Antibody variants against a galactose-binding-like protein from Polyporales

The target is a galactose-binding-like protein from the fungal order Polyporales, or possibly one domain of it. Its site is a stretch of strands bearing aromatic, aliphatic and polar side chains, together with neighbouring loops. The binder is an antibody Fv.

Target sequence: MKSFFLLTSLAACALAQRMHIQAPTPGQTVSGNGTVTVELEQDPSLGPMRQTSVLIAIASCYDVCDQPDQWSPGTIVYNGGFDPEWNTSAPEKGHYQDFQVQLPGLQPGPIVFQVAHQYQVGGAELQPVFDYATVLVNVV

Starting design: VH: EVQLVQSGAEVKKPGSSVKVSCKASGYNITVGIMHWVRQAPGQGLEWIGEIYAFFGLTNYNQKFKDRATLTVDKSTSTAYMELSSLRSEDTAVYYCARGVSYSNYYGVFDIWGQGTLVTVSS VL: DIQMTQSPSSVSASVGDRVTITCKASQGISNRLAWYQQKPGKSPKLLIYAANNLASGVPSRFSDSGSGTDFTLTISSLQPEDFATYFCQQDLSFPFTFGGGTKVEIK

This is the structural model for those sequences.
Amino acid sequence: MKSFFLLTSLAACALAQRMHIQAPTPGQTVSGNGTVTVELEQDPSLGPMRQTSVLIAIASCYDVCDQPDQWSPGTIVYNGGFDPEWNTSAPEKGHYQDFQVQLPGLQPGPIVFQVAHQYQVGGAELQPVFDYATVLVNVV
Amino acid sequence: EVQLVQSGAEVKKPGSSVKVSCKASGYNITVGIMHWVRQAPGQGLEWIGEIYAFFGLTNYNQKFKDRATLTVDKSTSTAYMELSSLRSEDTAVYYCARGVSYSNYYGVFDIWGQGTLVTVSS
Amino acid sequence: DIQMTQSPSSVSASVGDRVTITCKASQGISNRLAWYQQKPGKSPKLLIYAANNLASGVPSRFSDSGSGTDFTLTISSLQPEDFATYFCQQDLSFPFTFGGGTKVEIK
Repeated sequence: MKSFFLLTSLAACALAQRMHIQAPTPGQTVSGNGTVTVELEQDPSLGPMRQTSVLIAIASCYDVCDQPDQWSPGTIVYNGGFDPEWNTSAPEKGHYQDFQVQLPGLQPGPIVFQVAHQYQVGGAELQPVFDYATVLVNVV
Repeated sequence: EVQLVQSGAEVKKPGSSVKVSCKASGYNITVGIMHWVRQAPGQGLEWIGEIYAFFGLTNYNQKFKDRATLTVDKSTSTAYMELSSLRSEDTAVYYCARGVSYSNYYGVFDIWGQGTLVTVSS
Repeated sequence: DIQMTQSPSSVSASVGDRVTITCKASQGISNRLAWYQQKPGKSPKLLIYAANNLASGVPSRFSDSGSGTDFTLTISSLQPEDFATYFCQQDLSFPFTFGGGTKVEIK
């Protein structure tokens, strides 16, 4: 077990981004009091990794969301496990997990989903790392 | 306007530590990721690590993992990089740089600080 | 670590010349490549990201071609402000790594 992790950690654990937001899509329209599906896809593992958690936050934009200087501090809407699964009825998606996020009655305008993915990689001594992704959507 | 303004040049002895500051203005420092990169005189660039202050998360280049510490003071909008056990080969210009995370481009730096020269000599 | 090898290390060129700079990754990096320009005494400036996207405010004379391991930065018609050192960078794998740089000088 430890020998296998040591051999694979040098090659497989180096990827800087192993998680991607597949939904919502960039520019997607959402209701400010509706439920939004956040779908996170896990890249194929090239070696051993241990899932720790996923954090999902929503930041509001007061004017133009394509400028990070316009983002408010985010509100965390999910903090929990990540257990992506492969689905035979959607084989093109790879391993993914859907999260249902209830929006708290947001005013119309752009918002950004911020996702941080914590995990562990390495051989005998697992090292904590993170990756992250964002996507902008429009509240109507 | 978005700016990253770093602390001034430092001269250090081998075995000591240095702490470089990077004050962000014109945006919320907790948004996105702050990176640290160094450049030895007349040489290329070397990534040290990154910090995502909103979630309190860090990634380090393994070369620096045991000697580098990245922090952010949200109340002053200031990022810090501390490097311990300094040696002469640590002489370099140290940059903070803001990561562009739009469209999942993870490690691309769109705004850079002016750089801080750290000289390590006896 | 993914090693990034740039060539040439320097180029002497005149205003109006077409300049090409190559960057080779030690393993496949898909399109995860960026280019930076650095003038003496200044910090780097982002030119191109994800192999094909011009950063805001960057002139269209800058372009990238390639994918996988071999990439080329092209300056189609060199201008006086383009005399600088250019670095490639991969962002696929930790640690993020840079090429050794290519200095473009006045002939």

Numbering runs sequentially along each chain and follows no antibody scheme. Binder residues are always marked heavy or light, and all other numbered residues are the target's. Nothing here is measured: the structures are computed, and each effect on binding is a model's judgement of the predicted interface. Each design is made from and compared with the working design, the best so far, which at first is the starting design.

1. What happens with leucine in place of heavy Asn59 and isoleucine in place of light Leu92? The design is far less likely to bind, by the model, and is set aside. Heavy Asn59 lies against Val129 and Phe130 and hydrogen-bonds to the Phe130 backbone, while light Leu92 touches Leu15 and pairs its backbone with that of Ala16. The variant cannot be placed reliably, so its contacts are unknown. A leucine side chain cannot hydrogen-bond as asparagine does, which may matter, but either substitution could be responsible.

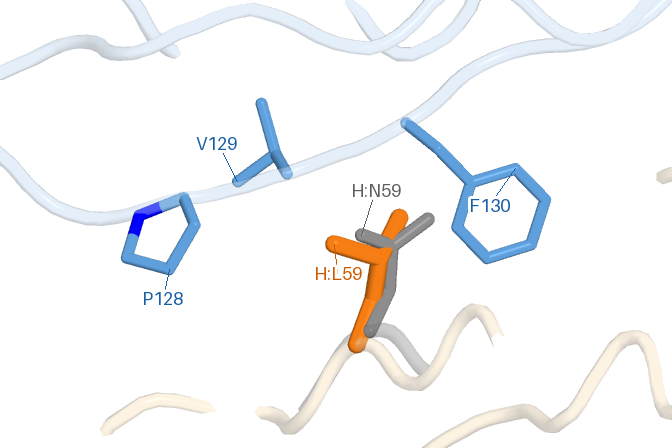
Leucine in place of heavy Asn59 is overlaid on the earlier pose, with the old side chain gray, the new one orange, and target Pro128, Val129 and Phe130 blue. In every panel, a dashed line is a polar contact in that particular model; the description keeps to bonds found in a majority of the models.

2. How does tyrosine in place of heavy Leu57 fare? It is predicted to be very harmful, so leucine stays. The leucine rests against Gln118 and Phe130, whereas with tyrosine the model finds no convincing arrangement of the complex. Since nothing else changes, a reasonable inference is that the longer, rigid ring does not fit the space beside Phe130.

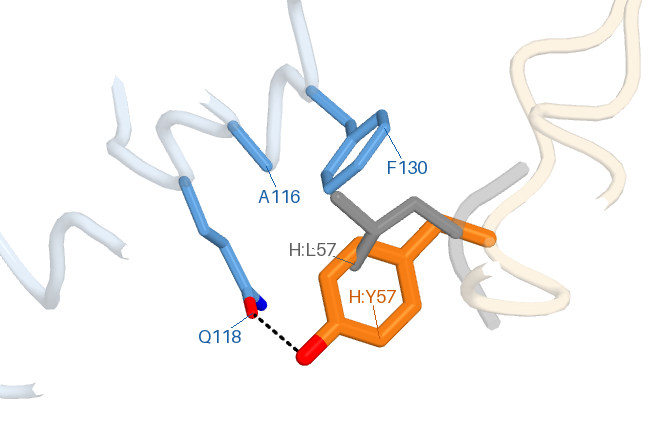
Tyrosine in place of heavy Leu57 is shown with target Ala116, Gln118 and Phe130.

3. What follows from phenylalanine in place of heavy Tyr52 and tyrosine in place of light Arg32? The pair is predicted to be helpful, and this becomes the working design. Heavy Phe52 keeps the ring contacts with Phe130 and Tyr132 but gives up the hydrogen bond to Gln114. Light position 32 stays peripheral, grazing Arg18 and His20 instead of Gln17. The binder shifts, so that heavy Arg98 forms a salt bridge with Asp69 and heavy Asn104 hydrogen-bonds to His20, while heavy Tyr102 leaves Asp66 and light Leu92 loses its backbone bond to Ala16. The new polar pairings may outweigh the losses, though neither substitution can be credited alone.

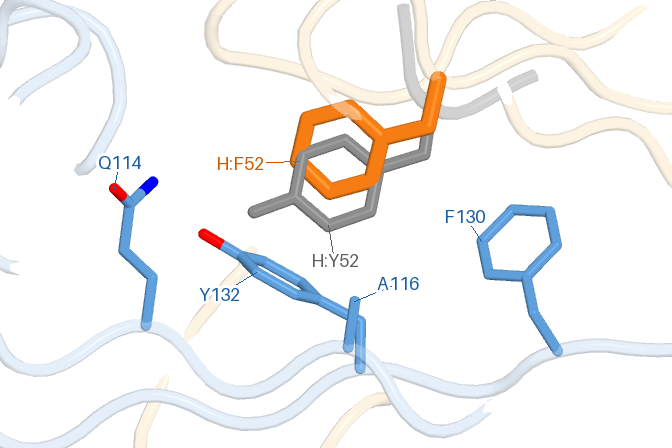
Phenylalanine in place of heavy Tyr52 is shown with target Gln114, Ala116, Phe130 and Tyr132.

4. What about arginine in place of heavy Phe52, with tryptophan in place of light Phe94? By the model, binding becomes much less likely, and neither is kept. Both phenylalanines touch Phe130, the heavy one also meeting Tyr132 and the light one Val129. No dependable structure emerges for the variant. Putting a charge against this nonpolar patch could be costly, as could crowding it with a larger ring.

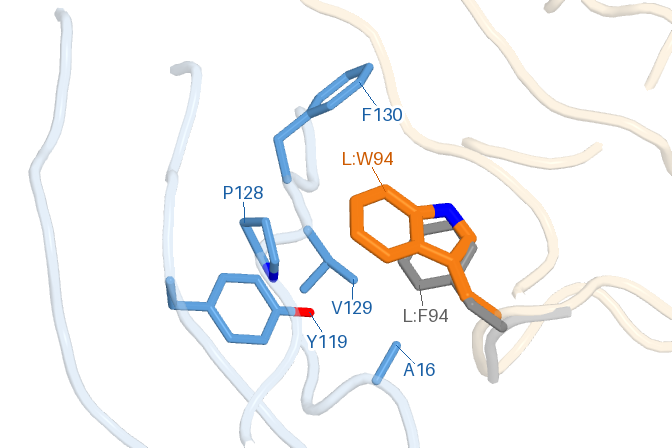
Tryptophan in place of light Phe94 is overlaid on the earlier pose, with target Ala16, Tyr119, Val129 and Phe130.

5. What does phenylalanine in place of heavy Tyr105 do? It makes the design more likely to bind, by the model, and is carried forward. Neither residue at this CDR-H3 position keeps a consistent contact with the target, and the neighbouring heavy Asn104 loses its packing against His20. The contacts do not explain the gain. Removing the hydroxyl might affect the loop's own shape.

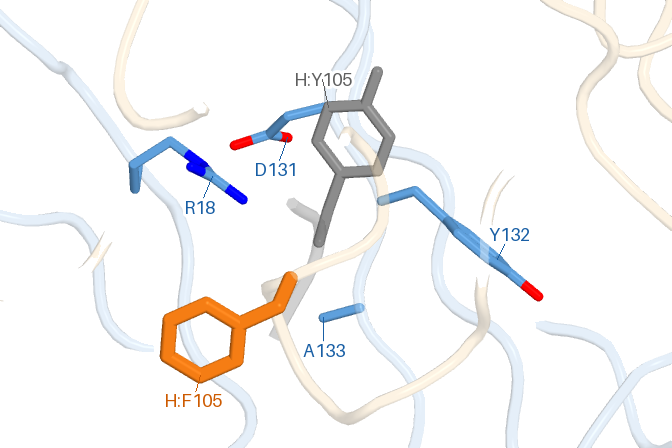
Phenylalanine in place of heavy Tyr105 is shown with target Arg18, Asp131, Tyr132 and Ala133.

6. How does the design respond to glutamine in place of heavy Phe54 and tryptophan in place of light Tyr32? Together they are predicted to be very harmful, and both are dropped. In CDR-H2, heavy Phe54 covers Ala57, Gly74 and Ile76, whereas glutamine only brushes Pro73, Gly74 and Gln114. The light-chain ring trades Arg18 for His20, and as the binder shifts, backbone hydrogen bonds from heavy Ser101 to Gln67 and heavy Asn104 to Arg18 disappear. Uncovering the nonpolar patch is a plausible cause, though tryptophan may contribute.

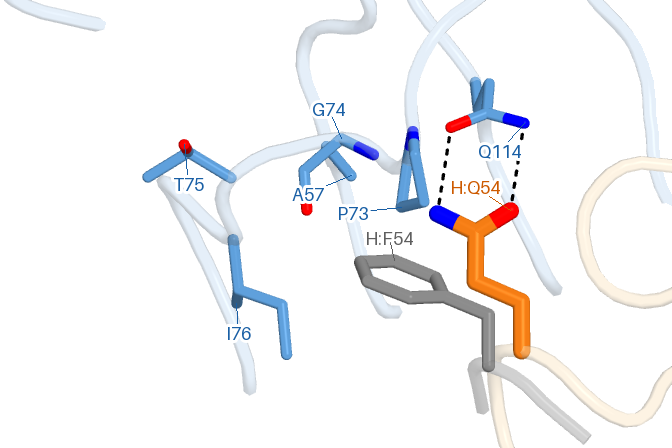
Glutamine in place of heavy Phe54 is shown with target Ala57, Pro73, Gly74, Ile76 and Gln114.

7. What comes of methionine in place of heavy Thr58 and tyrosine in place of light Phe94? This design is far less likely to bind, by the model, and the working design stands. Heavy position 58 hardly reaches Phe130 with either side chain. At light position 94, packing against Val129 and Phe130 gives way to a hydrogen bond with the Phe130 backbone. Farther off, heavy Val31 and heavy Ser101 lose Pro68. The new bond may be poor compensation for the lost packing, but the two substitutions are not separated.

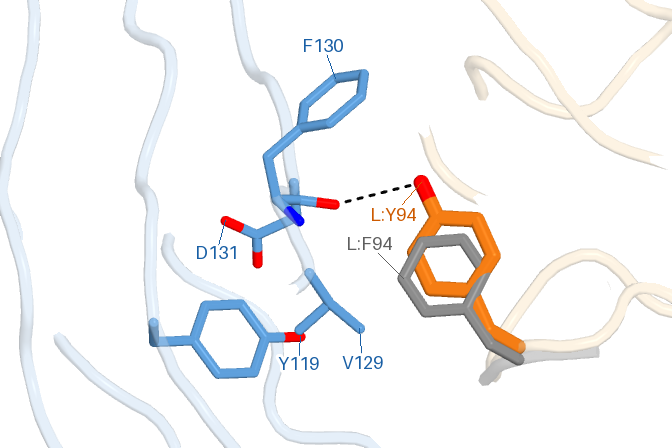
Tyrosine in place of light Phe94 is shown with target Tyr119, Val129, Phe130 and Asp131.

8. What is the effect of tyrosine in place of heavy Ser103 and valine in place of heavy Tyr106? The combination is predicted to be harmful and is not adopted. Heavy Tyr103 preserves the backbone pairing with Thr134, reaches Ile21, Pro26 and Val135, and hydrogen-bonds to the Ile21 backbone. Heavy Val106 touches Tyr132 but misses Asp131, where the tyrosine meets both, and heavy Phe54 loses Ala57. Added contact at one position does not ensure a better interface overall.

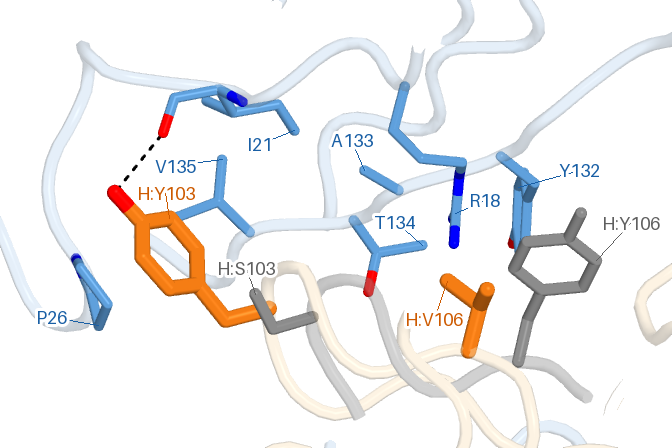
Tyrosine in place of heavy Ser103 and valine in place of heavy Tyr106 are shown with target Ile21, Pro26, Tyr132, Thr134 and Val135.

9. What happens with leucine in place of heavy Tyr102 and tyrosine in place of heavy Asp110? The model makes binding far less likely, so both are discarded. Heavy Tyr102 lies against Gln67 and hydrogen-bonds to it, while the leucine, in a shifted pose, sits among Gln42, Pro44, Met49 and His95. Heavy position 110 loses its faint contact with Gln67, heavy Val31 leaves Pro68, and heavy Ile33 leaves Tyr132. The pair appears to pull the binder off its seat, although the share of each is unknown.

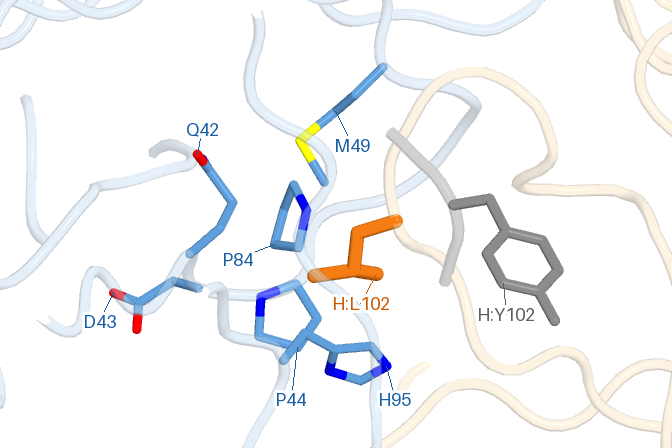
Leucine in place of heavy Tyr102 is shown with target Gln42, Pro44, Met49 and His95, with the old binder overlaid on the new pose.

10. How do arginine in place of heavy Tyr27 and serine in place of heavy Thr58 fare? They are predicted to be strongly harmful and are left behind. Heavy Tyr27 in CDR-H1 rests on Asp69. Arginine might be expected to pair with that acid, yet it only skims Gln70. Heavy position 58 remains marginal beside Phe130, while heavy Val31 loses Pro68 and Pro73 and heavy Phe54 loses Ala57. The tyrosine may help seat CDR-H1 on the target loop, though an effect of serine cannot be excluded.

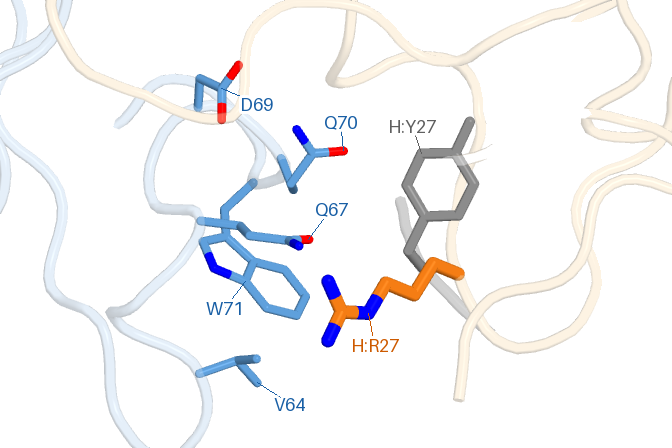
Arginine in place of heavy Tyr27 is shown with target Gln67, Asp69, Gln70 and Trp71.

11. What does valine in place of heavy Phe54 do? It leaves the design much less likely to bind, by the model, and phenylalanine is retained. Valine still touches Ala57 and Gly74 but falls short of Ile76. The binder shifts, bringing heavy Phe52 against Gln114 and Ala116 and taking heavy Val31 off Pro68 and Pro73. Alongside the glutamine of design 6, this lone substitution suggests that the position needs the reach of a ring as well as nonpolar character.

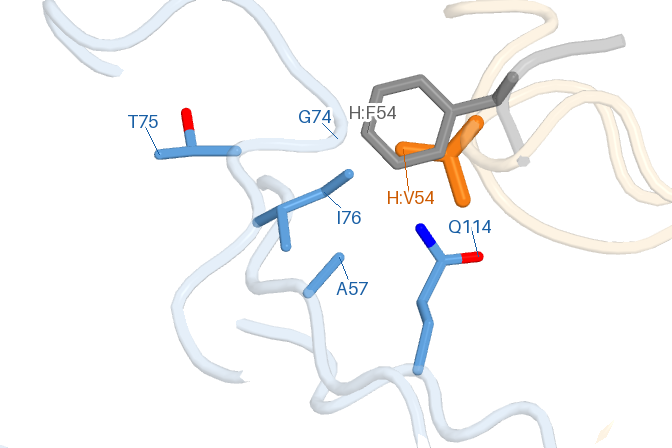
Valine in place of heavy Phe54 is shown with target Ala57, Gly74 and Ile76.

12. What follows from alanine in place of heavy Phe52 and asparagine in place of heavy Tyr102? The pair is predicted to be harmless, with no clear gain, so the working design is unchanged. Alanine keeps Phe130 but loses Tyr132, and asparagine exchanges the Gln67 contact for hydrogen bonds with Thr134 and the Leu136 backbone. In the shifted pose, heavy Val2 and heavy Tyr27 leave Asp69, while the backbones of heavy Thr30 and heavy Gly32 bond to Gln114 and Tyr132, respectively. These gains may offset the losses, and neither ring is indispensable in this combination.

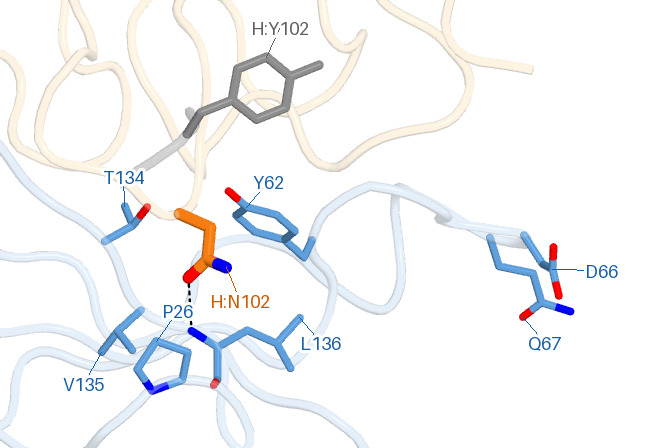
Asparagine in place of heavy Tyr102 is shown with target Gln67, Thr134, Val135 and Leu136.

13. What about alanine in place of heavy Gly32, with isoleucine in place of heavy Phe55? By the model, this design is more likely to bind, and it becomes the working design. Alanine's methyl group turns a glancing approach to Pro68 into packing. Isoleucine holds Leu55 but gives up the ring's contacts with Ala57 and Ala116. Meanwhile heavy Phe52 reaches Ala116, heavy Asn28 meets Pro73, and the heavy Val31 backbone bonds to Gln114, although heavy Ser101 loses Pro68 and Thr134. A closer fit of CDR-H1 may account for the gain, which belongs to the pair.

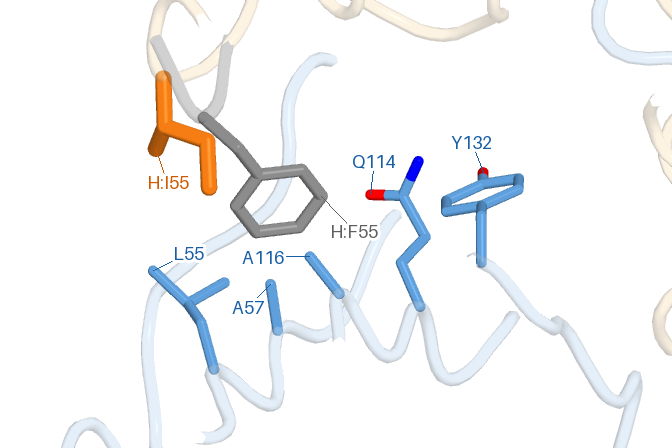
Isoleucine in place of heavy Phe55 is shown with target Leu55, Ala57 and Ala116.

14. How does glycine in place of heavy Ile55 fare? The substitution is predicted to be very harmful, and isoleucine stays. Packing against the target's Leu55 dwindles to a trace. Heavy Val31 also loses Pro73, heavy Ser101 loses Trp71, and heavy Asn104 no longer lies against Arg18. Since phenylalanine and isoleucine both serve here, a substantial nonpolar side chain seems to be needed. Glycine may also loosen the loop.

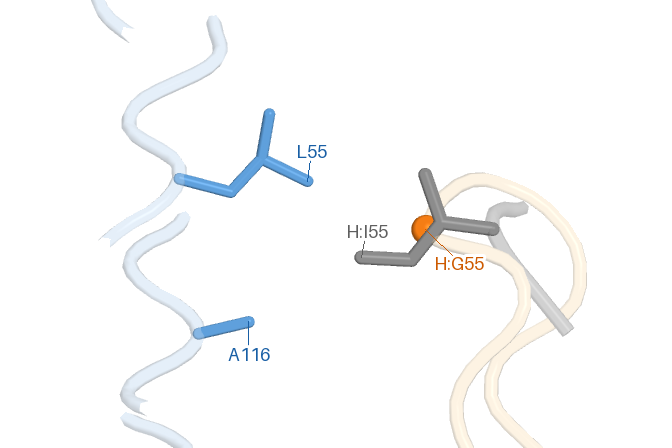
Glycine in place of heavy Ile55 is shown with target Leu55 and Ala116.

15. What comes of serine in place of heavy Tyr106 and phenylalanine in place of light Leu92? Binding is far less likely, by the model, and neither is carried forward. Serine loses the tyrosine's contacts with Asp131 and Tyr132 and merely grazes Arg18. Light Phe92 still touches Ala16 but lacks leucine's backbone hydrogen bond to Arg18. As in design 8, shrinking heavy Tyr106 coincides with heavy Phe54 losing Ala57. This hints that the tyrosine supports the wider interface, though both designs carry a second substitution.

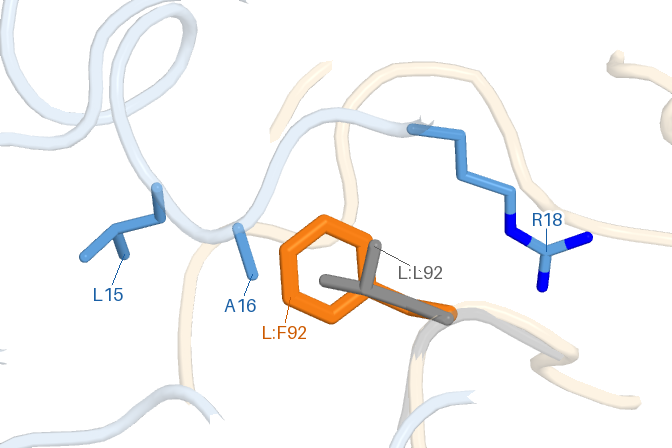
Phenylalanine in place of light Leu92 is shown with target Leu15, Ala16 and Arg18, with the old binder overlaid on the new pose.

16. What is the effect of arginine in place of heavy Glu50? It is predicted to be severely harmful, so glutamate remains. The glutamate lies against Phe130, whereas with arginine the binder adopts a different pose, the new residue hydrogen-bonding to Ser72 and the backbones of Gln70 and Trp71. The longer, oppositely charged side chain probably cannot be accommodated beside Phe130.

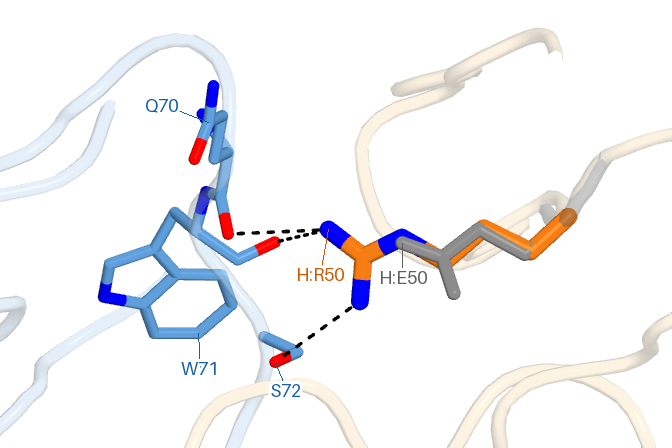
Arginine in place of heavy Glu50 is shown with target Gln70, Trp71 and Ser72, with the old binder overlaid on the new pose.

The best overall is design 13, which has a confidently predicted interface and is far more likely to bind, by the model, than the starting design. It differs from the start by heavy Ala32, heavy Phe52, heavy Ile55, heavy Phe105 and light Tyr32.

Final design: VH: EVQLVQSGAEVKKPGSSVKVSCKASGYNITVAIMHWVRQAPGQGLEWIGEIFAFIGLTNYNQKFKDRATLTVDKSTSTAYMELSSLRSEDTAVYYCARGVSYSNFYGVFDIWGQGTLVTVSS VL: DIQMTQSPSSVSASVGDRVTITCKASQGISNYLAWYQQKPGKSPKLLIYAANNLASGVPSRFSDSGSGTDFTLTISSLQPEDFATYFCQQDLSFPFTFGGGTKVEIK

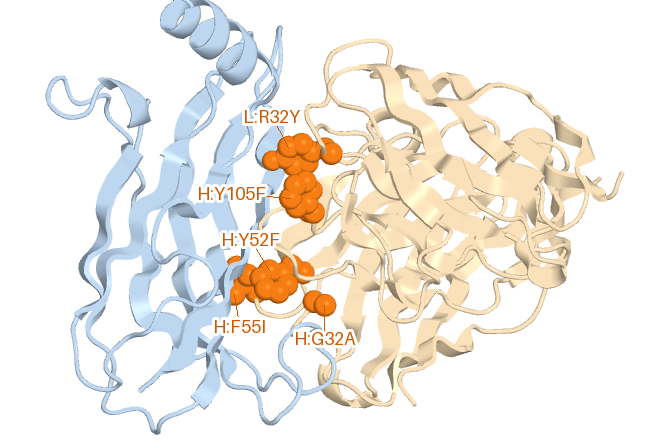
The whole final complex is shown with the target pale blue, the binder pale orange, and the side chains that differ from the start as orange spheres.

The predictions favor a binder whose heavy chain closely surrounds the target's Phe130 and Tyr132, using heavy Ile33, heavy Glu50, heavy Phe52, heavy Leu57, heavy Asn59 and heavy Tyr106. Single substitutions give the firmest guidance: glutamate over arginine at heavy 50, a nonpolar ring reaching Ile76 at heavy 54, a sizeable nonpolar side chain at heavy 55, leucine over tyrosine at heavy 57, and phenylalanine over tyrosine at heavy 105. Paired substitutions more tentatively support tyrosine at heavy 27 and heavy 106, a hydrogen-bonding asparagine at heavy 59, and phenylalanine at light 94.

Around this core, the favored design sets heavy Ala32 against Pro68, pairs heavy Arg98 with Asp69, and makes hydrogen bonds from heavy Ser103 to Thr134 and from heavy Asn104 and the CDR-L3 backbone to Arg18. The predictions argue against arginine or extra bulk beside Phe130, against shrinking heavy Phe54 or heavy Tyr106, and against removing the side chain at heavy 55. They also seldom reward new contacts that come at the expense of established packing.